Substitutions in a minibinder against a phage protein

The target was a phage protein with this sequence: MIELVIKQFLDSHLSVPSFLERPAESPDRFVLLEKTGGAKSNYLPSSTFAFQSYAESMYEAAKLNEELKEAVEDMIVLDEISGIKLNSDYNYTDTTTKEYRYQAVFDINHY

The starting binder, 69 residues long, had this sequence: MSLSEFSEEEYARIEAAPELDVPAVHAVLNLIYRALKDYPEETQERLRAIIEIYKARYRQLRRERRAAQ

The predicted pose of the binder on its target:
Amino acid sequence: MIELVIKQFLDSHLSVPSFLERPAESPDRFVLLEKTGGAKSNYLPSSTFAFQSYAESMYEAAKLNEELKEAVEDMIVLDEISGIKLNSDYNYTDTTTKEYRYQAVFDINHY
Amino acid sequence: MSLSEFSEEEYARIEAAPELDVPAVHAVLNLIYRALKDYPEETQERLRAIIEIYKARYRQLRRERRAAQ
Repeated sequence: MIELVIKQFLDSHLSVPSFLERPAESPDRFVLLEKTGGAKSNYLPSSTFAFQSYAESMYEAAKLNEELKEAVEDMIVLDEISGIKLNSDYNYTDTTTKEYRYQAVFDINHY
Repeated sequence: MSLSEFSEEEYARIEAAPELDVPAVHAVLNLIYRALKDYPEETQERLRAIIEIYKARYRQLRRERRAAQ
């Protein structure tokens, strides 16, 4: 439910496509989002989301991660959202496989 | 200081949405949401109206930044 709201927002606000699961054939630049945890507290669901920004180089992945973080923070204006906080973000590149990516982890409160 | 302890004058100042930048507006929204559930329903209704004012401010500031670039 909330995952679809987030995906729809990202698809309309990012320069690259977003996915809820890794596609069989990935574009050169894309975002993958995954709900990594959830809790309920006083009637407000809370979820932790990991957003991975994939690109053709470390530099391009870092640039996409900055664009991604801004888009996620902008979700604060949505009626479904009741809080957004960056938990952490970091270079998540696997240089052995040359899979350049950054990960941003957000705590998101929602309805 | 707690949001539940605000006087009418303090609410009016908050509702006027002082000149804040994007990070500050975002922080205020998170603060109100975090505290919202701790208030009686009548107070929550007022805080939700303030939330809508700050959301509109956030949207306006983002539009202005985009237009300036």

The site on the target combined a helix carrying Glu70, Glu73, Asp74, Ile76 and Val77, a loop containing Asp79 and Ile81, and a strand including Ser82 and Ile84. It offered acidic groups, hydrophobic side chains and exposed backbone to the binder's second and third helices. All structures and outcomes described here were computed, not measured. Each trial modified the best design so far, called the reference.

Trial 1 made H26R+Y58R in the starting binder. His26, on helix 2, had hydrogen-bonded to the target's Glu73 backbone and rested against Glu73, Ile76 and Ile84. Tyr58, on helix 3, had hydrogen-bonded to Asp74 and covered Asp74, Ile76 and Val77. Predicted affinity fell sharply, and no reliable complex emerged. Two charged chains probably replaced the rings poorly on this partly hydrophobic surface.

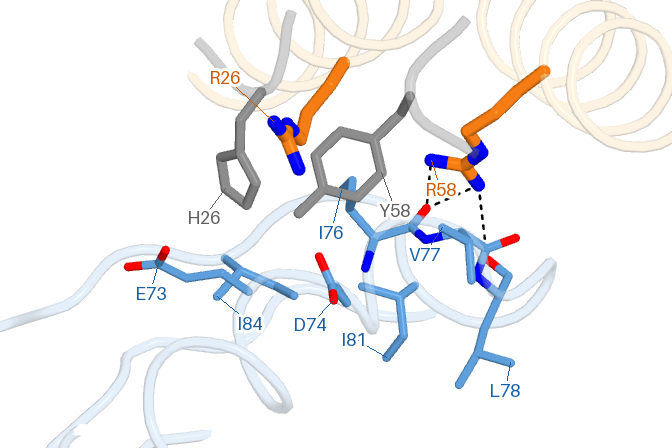
H26R+Y58R near target Glu73, Asp74, Ile76 and Ile84, with old side chains gray, new ones orange and target residues blue. In every panel, a dashed line is a polar contact in that particular model; the text follows the consensus of the predictions, so the two can differ.

Trial 2 introduced R62K on helix 3, where arginine had lain against the target's Glu70 and Asp74 and formed salt bridges with both. The variant scored above the reference and replaced it. Lys62 kept both bridges with less packing, suggesting that charge mattered more here than bulk.

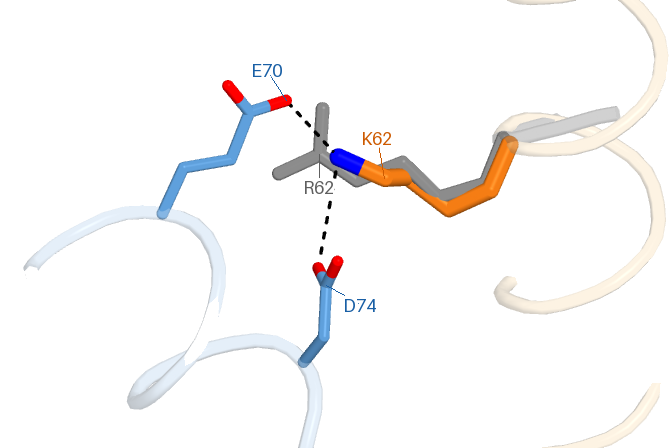
R62K beside target Glu70 and Asp74.

Trial 3 tested K37P on helix 2, whose lysine had only grazed the target's Tyr43. Predicted affinity rose, and the substitution was kept. Pro37 merely brushed the target's Leu44, so the contacts did not explain the gain.

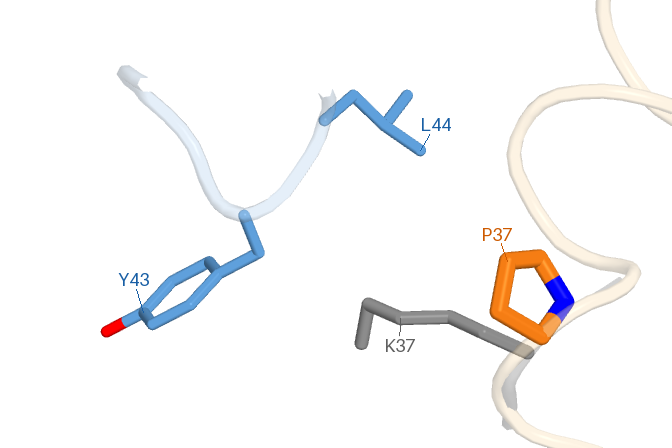
K37P with target Tyr43 and Leu44.

Trial 4, K55G, removed a helix 3 side chain that had leaned on the target's Val77 and formed a salt bridge with Asp79. It was predicted to be very harmful, and the binder could not be placed with confidence. Glycine can supply neither interaction and tends to destabilize helices, either of which could have contributed.

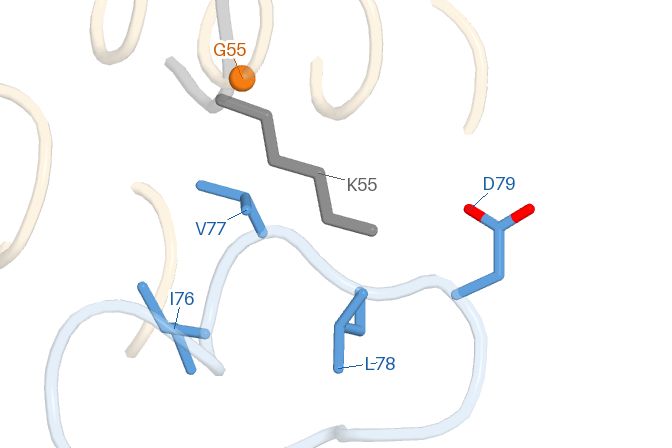
K55G near target Val77 and Asp79.

Trial 5 combined N30T+K55N. Asn30, on helix 2, had hydrogen-bonded to the target's Ile84 backbone, while Lys55 had engaged Val77 and Asp79. The pair scored far below the reference, with no dependable binding geometry. Asparagine lacks lysine's reach and charge, and threonine may have missed the backbone, but their effects could not be separated.

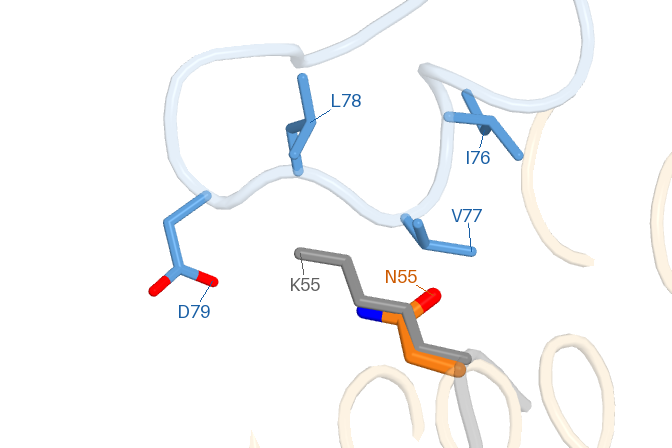
K55N, overlaid on the earlier design's pose, near target Val77 and Asp79.

Trial 6 made H26M, replacing the ring that had met the target's Glu73, Ile76 and Ile84. Predicted affinity fell. Met26 still touched both isoleucines but lost its packing and hydrogen bond with Glu73. New bonds from the binder's Tyr58 to the backbone of Glu73 and Asp74 did not compensate. A flexible chain may have filled this spot less well than a flat ring.

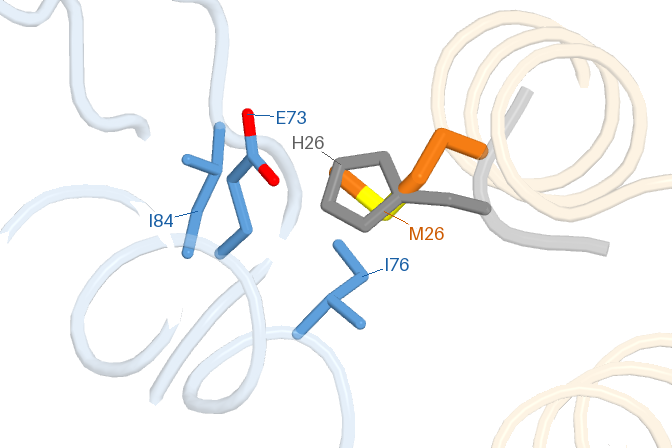
H26M among target Glu73, Ile76 and Ile84.

Trial 7 paired K55I+R59W on helix 3. Both original residues had rested on the target's Val77, with Arg59 also bonding to its backbone and Lys55 pairing with Asp79. The variant scored far below the reference and gave no trustworthy complex. Hydrophobic bulk apparently could not stand in for those polar interactions.

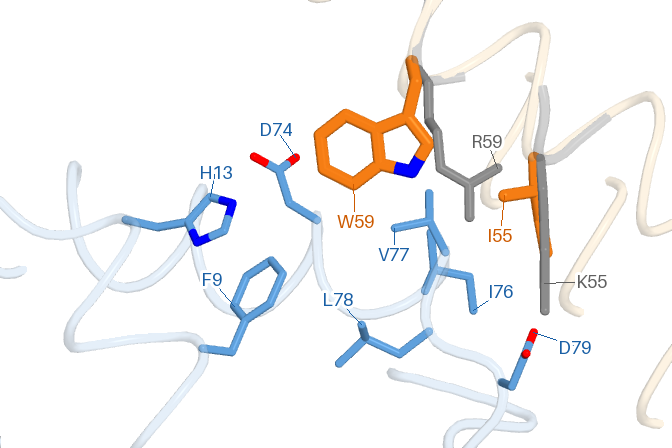
K55I+R59W, overlaid on the earlier design's pose, near target Phe9, His13, Val77 and Asp79.

Trial 8 introduced Y33H+Y58H. Tyr33, on helix 2, had lain against the target's Ser82, and Tyr58 across Asp74, Ile76 and Val77. Predicted affinity dropped steeply, leaving the binder's placement uncertain. The smaller, more polar rings may have covered too little surface.

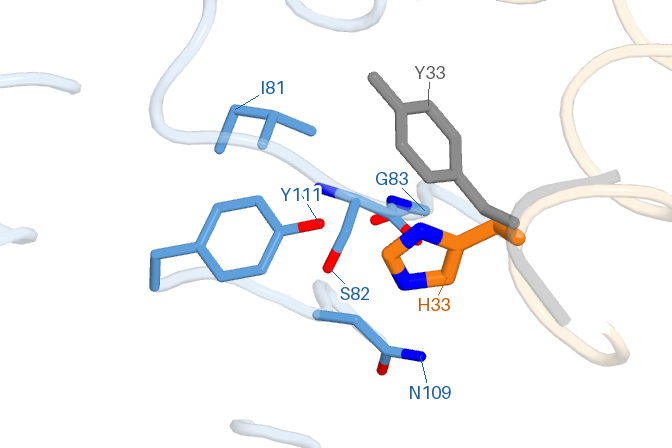
Y33H, overlaid on the earlier design's pose, beside target Ile81, Ser82 and Gly83.

Trial 9, E52V+K55Y, changed two helix 3 neighbors of the target's Asp79: Glu52, which shared its negative charge, and Lys55, its salt-bridge partner. The combination was predicted to be very harmful, and no convincing arrangement was found. Any relief from repulsion was probably outweighed by losing the lysine, although the valine was never tested alone.

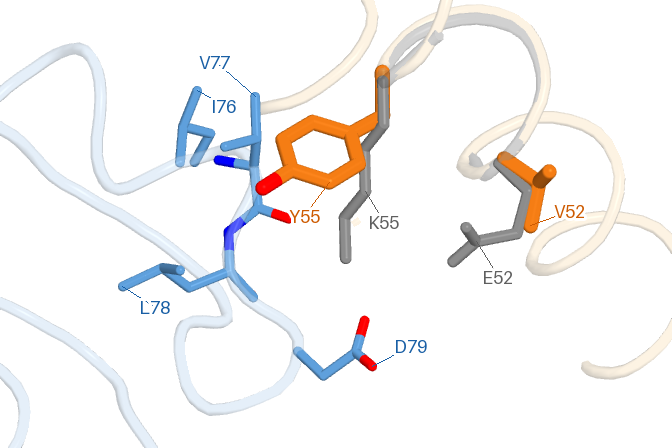
E52V+K55Y, overlaid on the earlier design's pose, near target Val77 and Asp79.

Trial 10 made R13L+H26Y. Arg13, on helix 1, had made no lasting target contact, whereas His26 had bonded to the Glu73 backbone and touched Ile76 and Ile84. Predicted affinity rose, and both substitutions entered the reference. Tyr26 lay against Glu73 and Ile76 and hydrogen-bonded to the Ile84 backbone, while the binder's Tyr33 gained contact with Ile76. Leu13 stayed out of the interface, making the larger ring a plausible but unisolated cause.

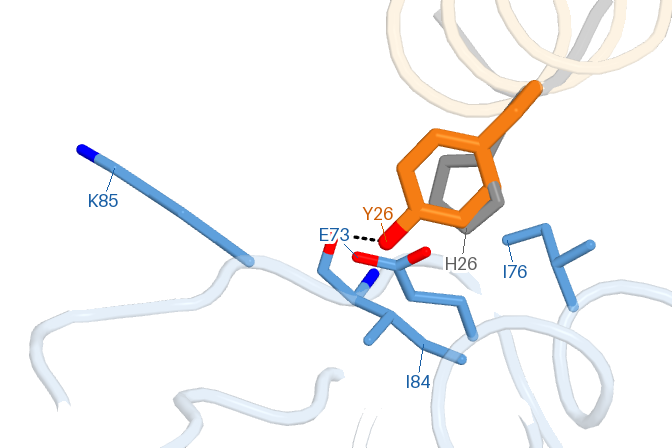
H26Y among target Glu73, Ile76 and Ile84.

Trial 11 tested R34V+K62Y. Arg34, on helix 2, had no consistent partner, while Lys62 had bridged the target's Glu70 and Asp74. This variant scored far below the reference and could not be reliably positioned. Removing the positive charge beside two carboxylates was a likely contributor.

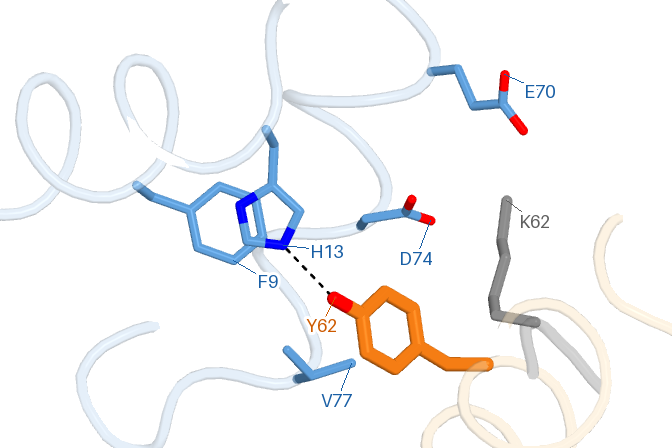
K62Y near target Glu70, Asp74 and Val77.

Trial 12 combined Y11R+Y26F. Tyr11, on helix 1, had no stable target contact, and Tyr26 had touched Glu73 and Ile76 while bonding to the Ile84 backbone. The pair was predicted to be helpful and was carried forward. Phe26 packed against all three target residues, the binder's Lys62 added packing with Asp74, and Arg11 found no regular partner. The tyrosine's hydrogen bond thus seemed dispensable, though neither substitution could be credited alone.

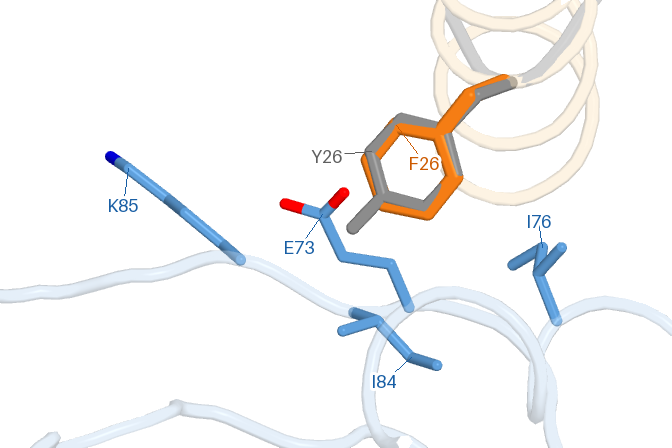
Y26F among target Glu73, Ile76 and Ile84.

Trial 13, F26K, placed a charge where the ring had met the target's Glu73, Ile76 and Ile84. Predicted affinity fell heavily, with no well-defined complex. Despite the nearby acids, this position appeared to need a ring against the isoleucines more than a complementary charge.

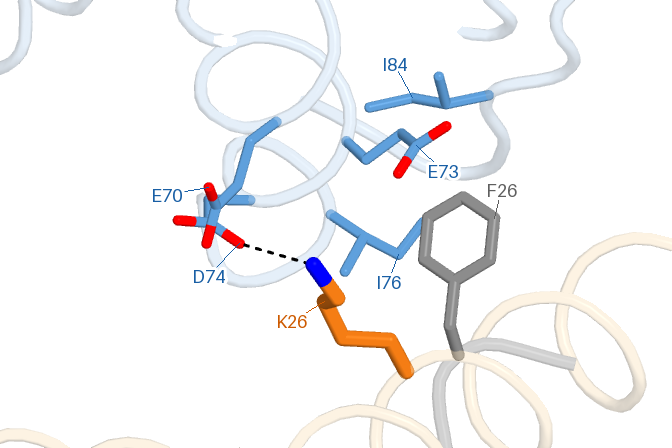
F26K near target Glu73, Asp74, Ile76 and Ile84.

Trial 14 made N30S, shortening the side chain that had bonded to the target's Ile84 backbone. It scored below the reference. Ser30 made no persistent contact, and a hydrogen bond that the binder's Tyr33 had by then formed with the Ile81 backbone also disappeared. Serine was probably too short to reach the strand.

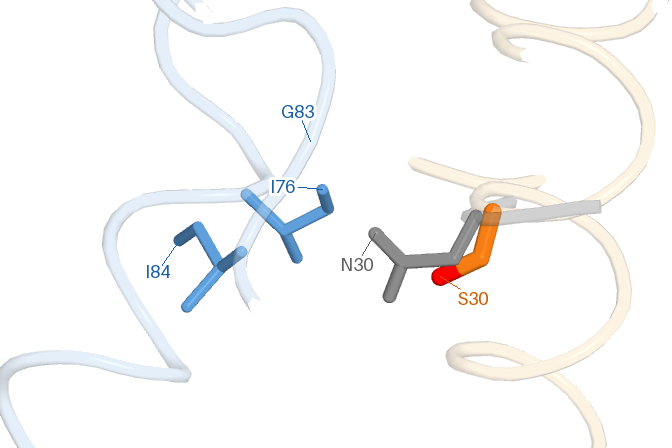
N30S beside target Ile76, Gly83 and Ile84.

Trial 15 introduced N30Q+Y58K, altering Asn30's link to the target's Ile84 and Tyr58's seat on Asp74, Ile76 and Val77. The pair was predicted to be very harmful and yielded no credible bound structure. Glutamine may have been too long for the backbone bond, and lysine lacked the ring's broad face.

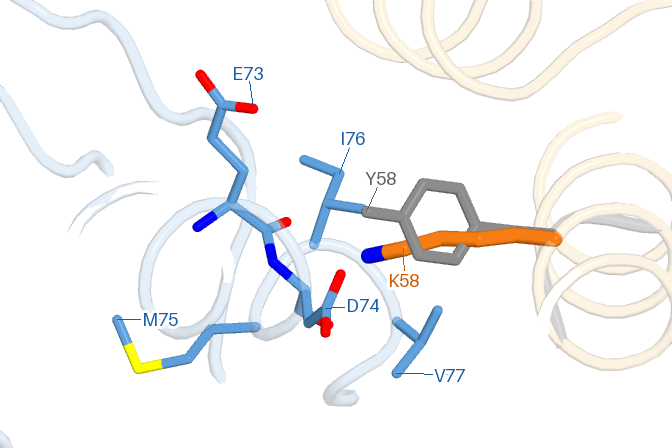
Y58K, overlaid on the earlier design's pose, near target Asp74, Ile76 and Val77.

Trial 16 tested Y33R+Y58F. Tyr33 had touched the target's Ile76 and Ser82 and bonded to the Ile81 backbone, while Tyr58 had bonded to Asp74. Predicted affinity fell sharply. Yet Arg33 made backbone hydrogen bonds with Ile76, Leu78, Asp79 and Ile81. Phe58 kept its packing but lost the Asp74 bond, and the binder's Arg59 lost its bond to Val77 as Lys55 gained one. The missing hydroxyl, or the cost of stripping water from arginine, may have outweighed the new contacts.

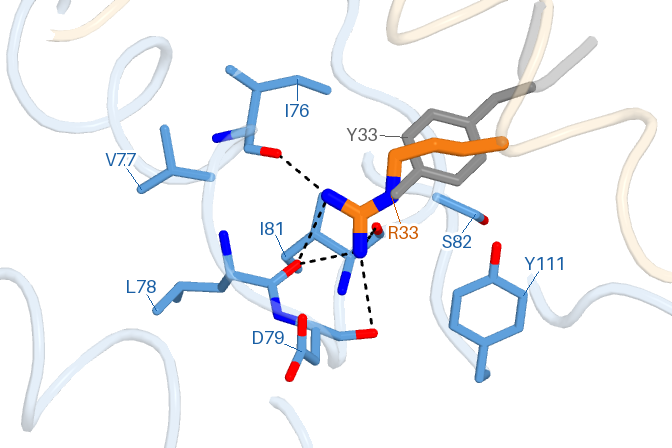
Y33R near target Ile76, Leu78, Asp79, Ile81 and Tyr111.

Trial 17, F26R+Y33R, replaced two rings that had shared the target's Ile76, with Phe26 also touching Glu73 and Ile84, and Tyr33 reaching Ile81 and Ser82. The variant scored far below the reference. Arg26 formed salt bridges with Glu73 and Asp74, and Arg33 with Asp79, but the binder shifted. Its Lys55 and Tyr58 lost packing with Val77 and Ile76 respectively, and Arg59 lost its backbone bond. The new charge pairs seemed to come at the expense of helix 3's fit.

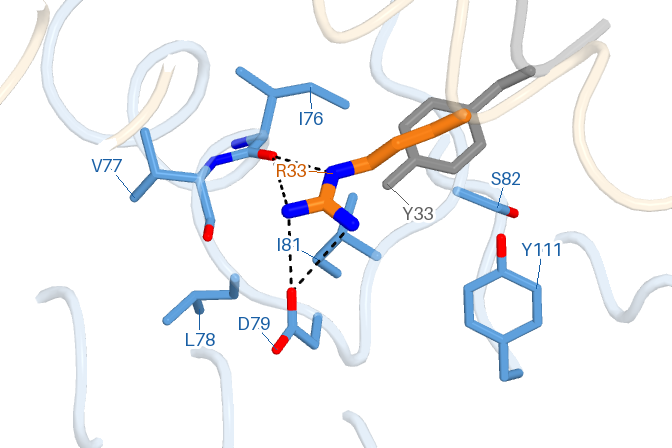
Y33R beside target Ile76, Val77, Asp79 and Ser82.

The best design was that of trial 12, which carried Y11R+R13L+H26F+K37P+R62K, scored far above the start and had a confidently predicted interface.

Its sequence was: MSLSEFSEEERALIEAAPELDVPAVFAVLNLIYRALPDYPEETQERLRAIIEIYKARYRQLKRERRAAQ

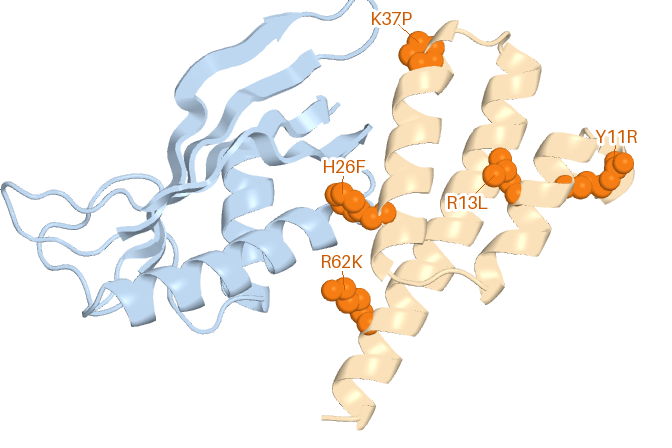
The final complex, with the target pale blue, the binder pale orange and side chains that differ from the start as orange spheres.

The predictions favored a binder that covered the target's Ile76, Val77 and Ile84 and placed positive charges at specific points around them. On binder helix 2, that meant phenylalanine or tyrosine at 26, the unvaried Leu29 against Ile76, asparagine at 30 to reach the strand backbone, and tyrosine at 33. Proline was preferred at 37 for unclear reasons. On helix 3, it meant Lys55 paired with Asp79, Tyr58 combining packing with a bond to Asp74, Arg59 reaching the Val77 backbone, and Lys62 bridging Glu70 and Asp74. Support for positions 33, 58 and 59 came only from paired substitutions. The predictions argued against shortening Asn30, removing the charges at 55 or 62, or trading the interface rings for lysine or arginine simply because the target was acidic.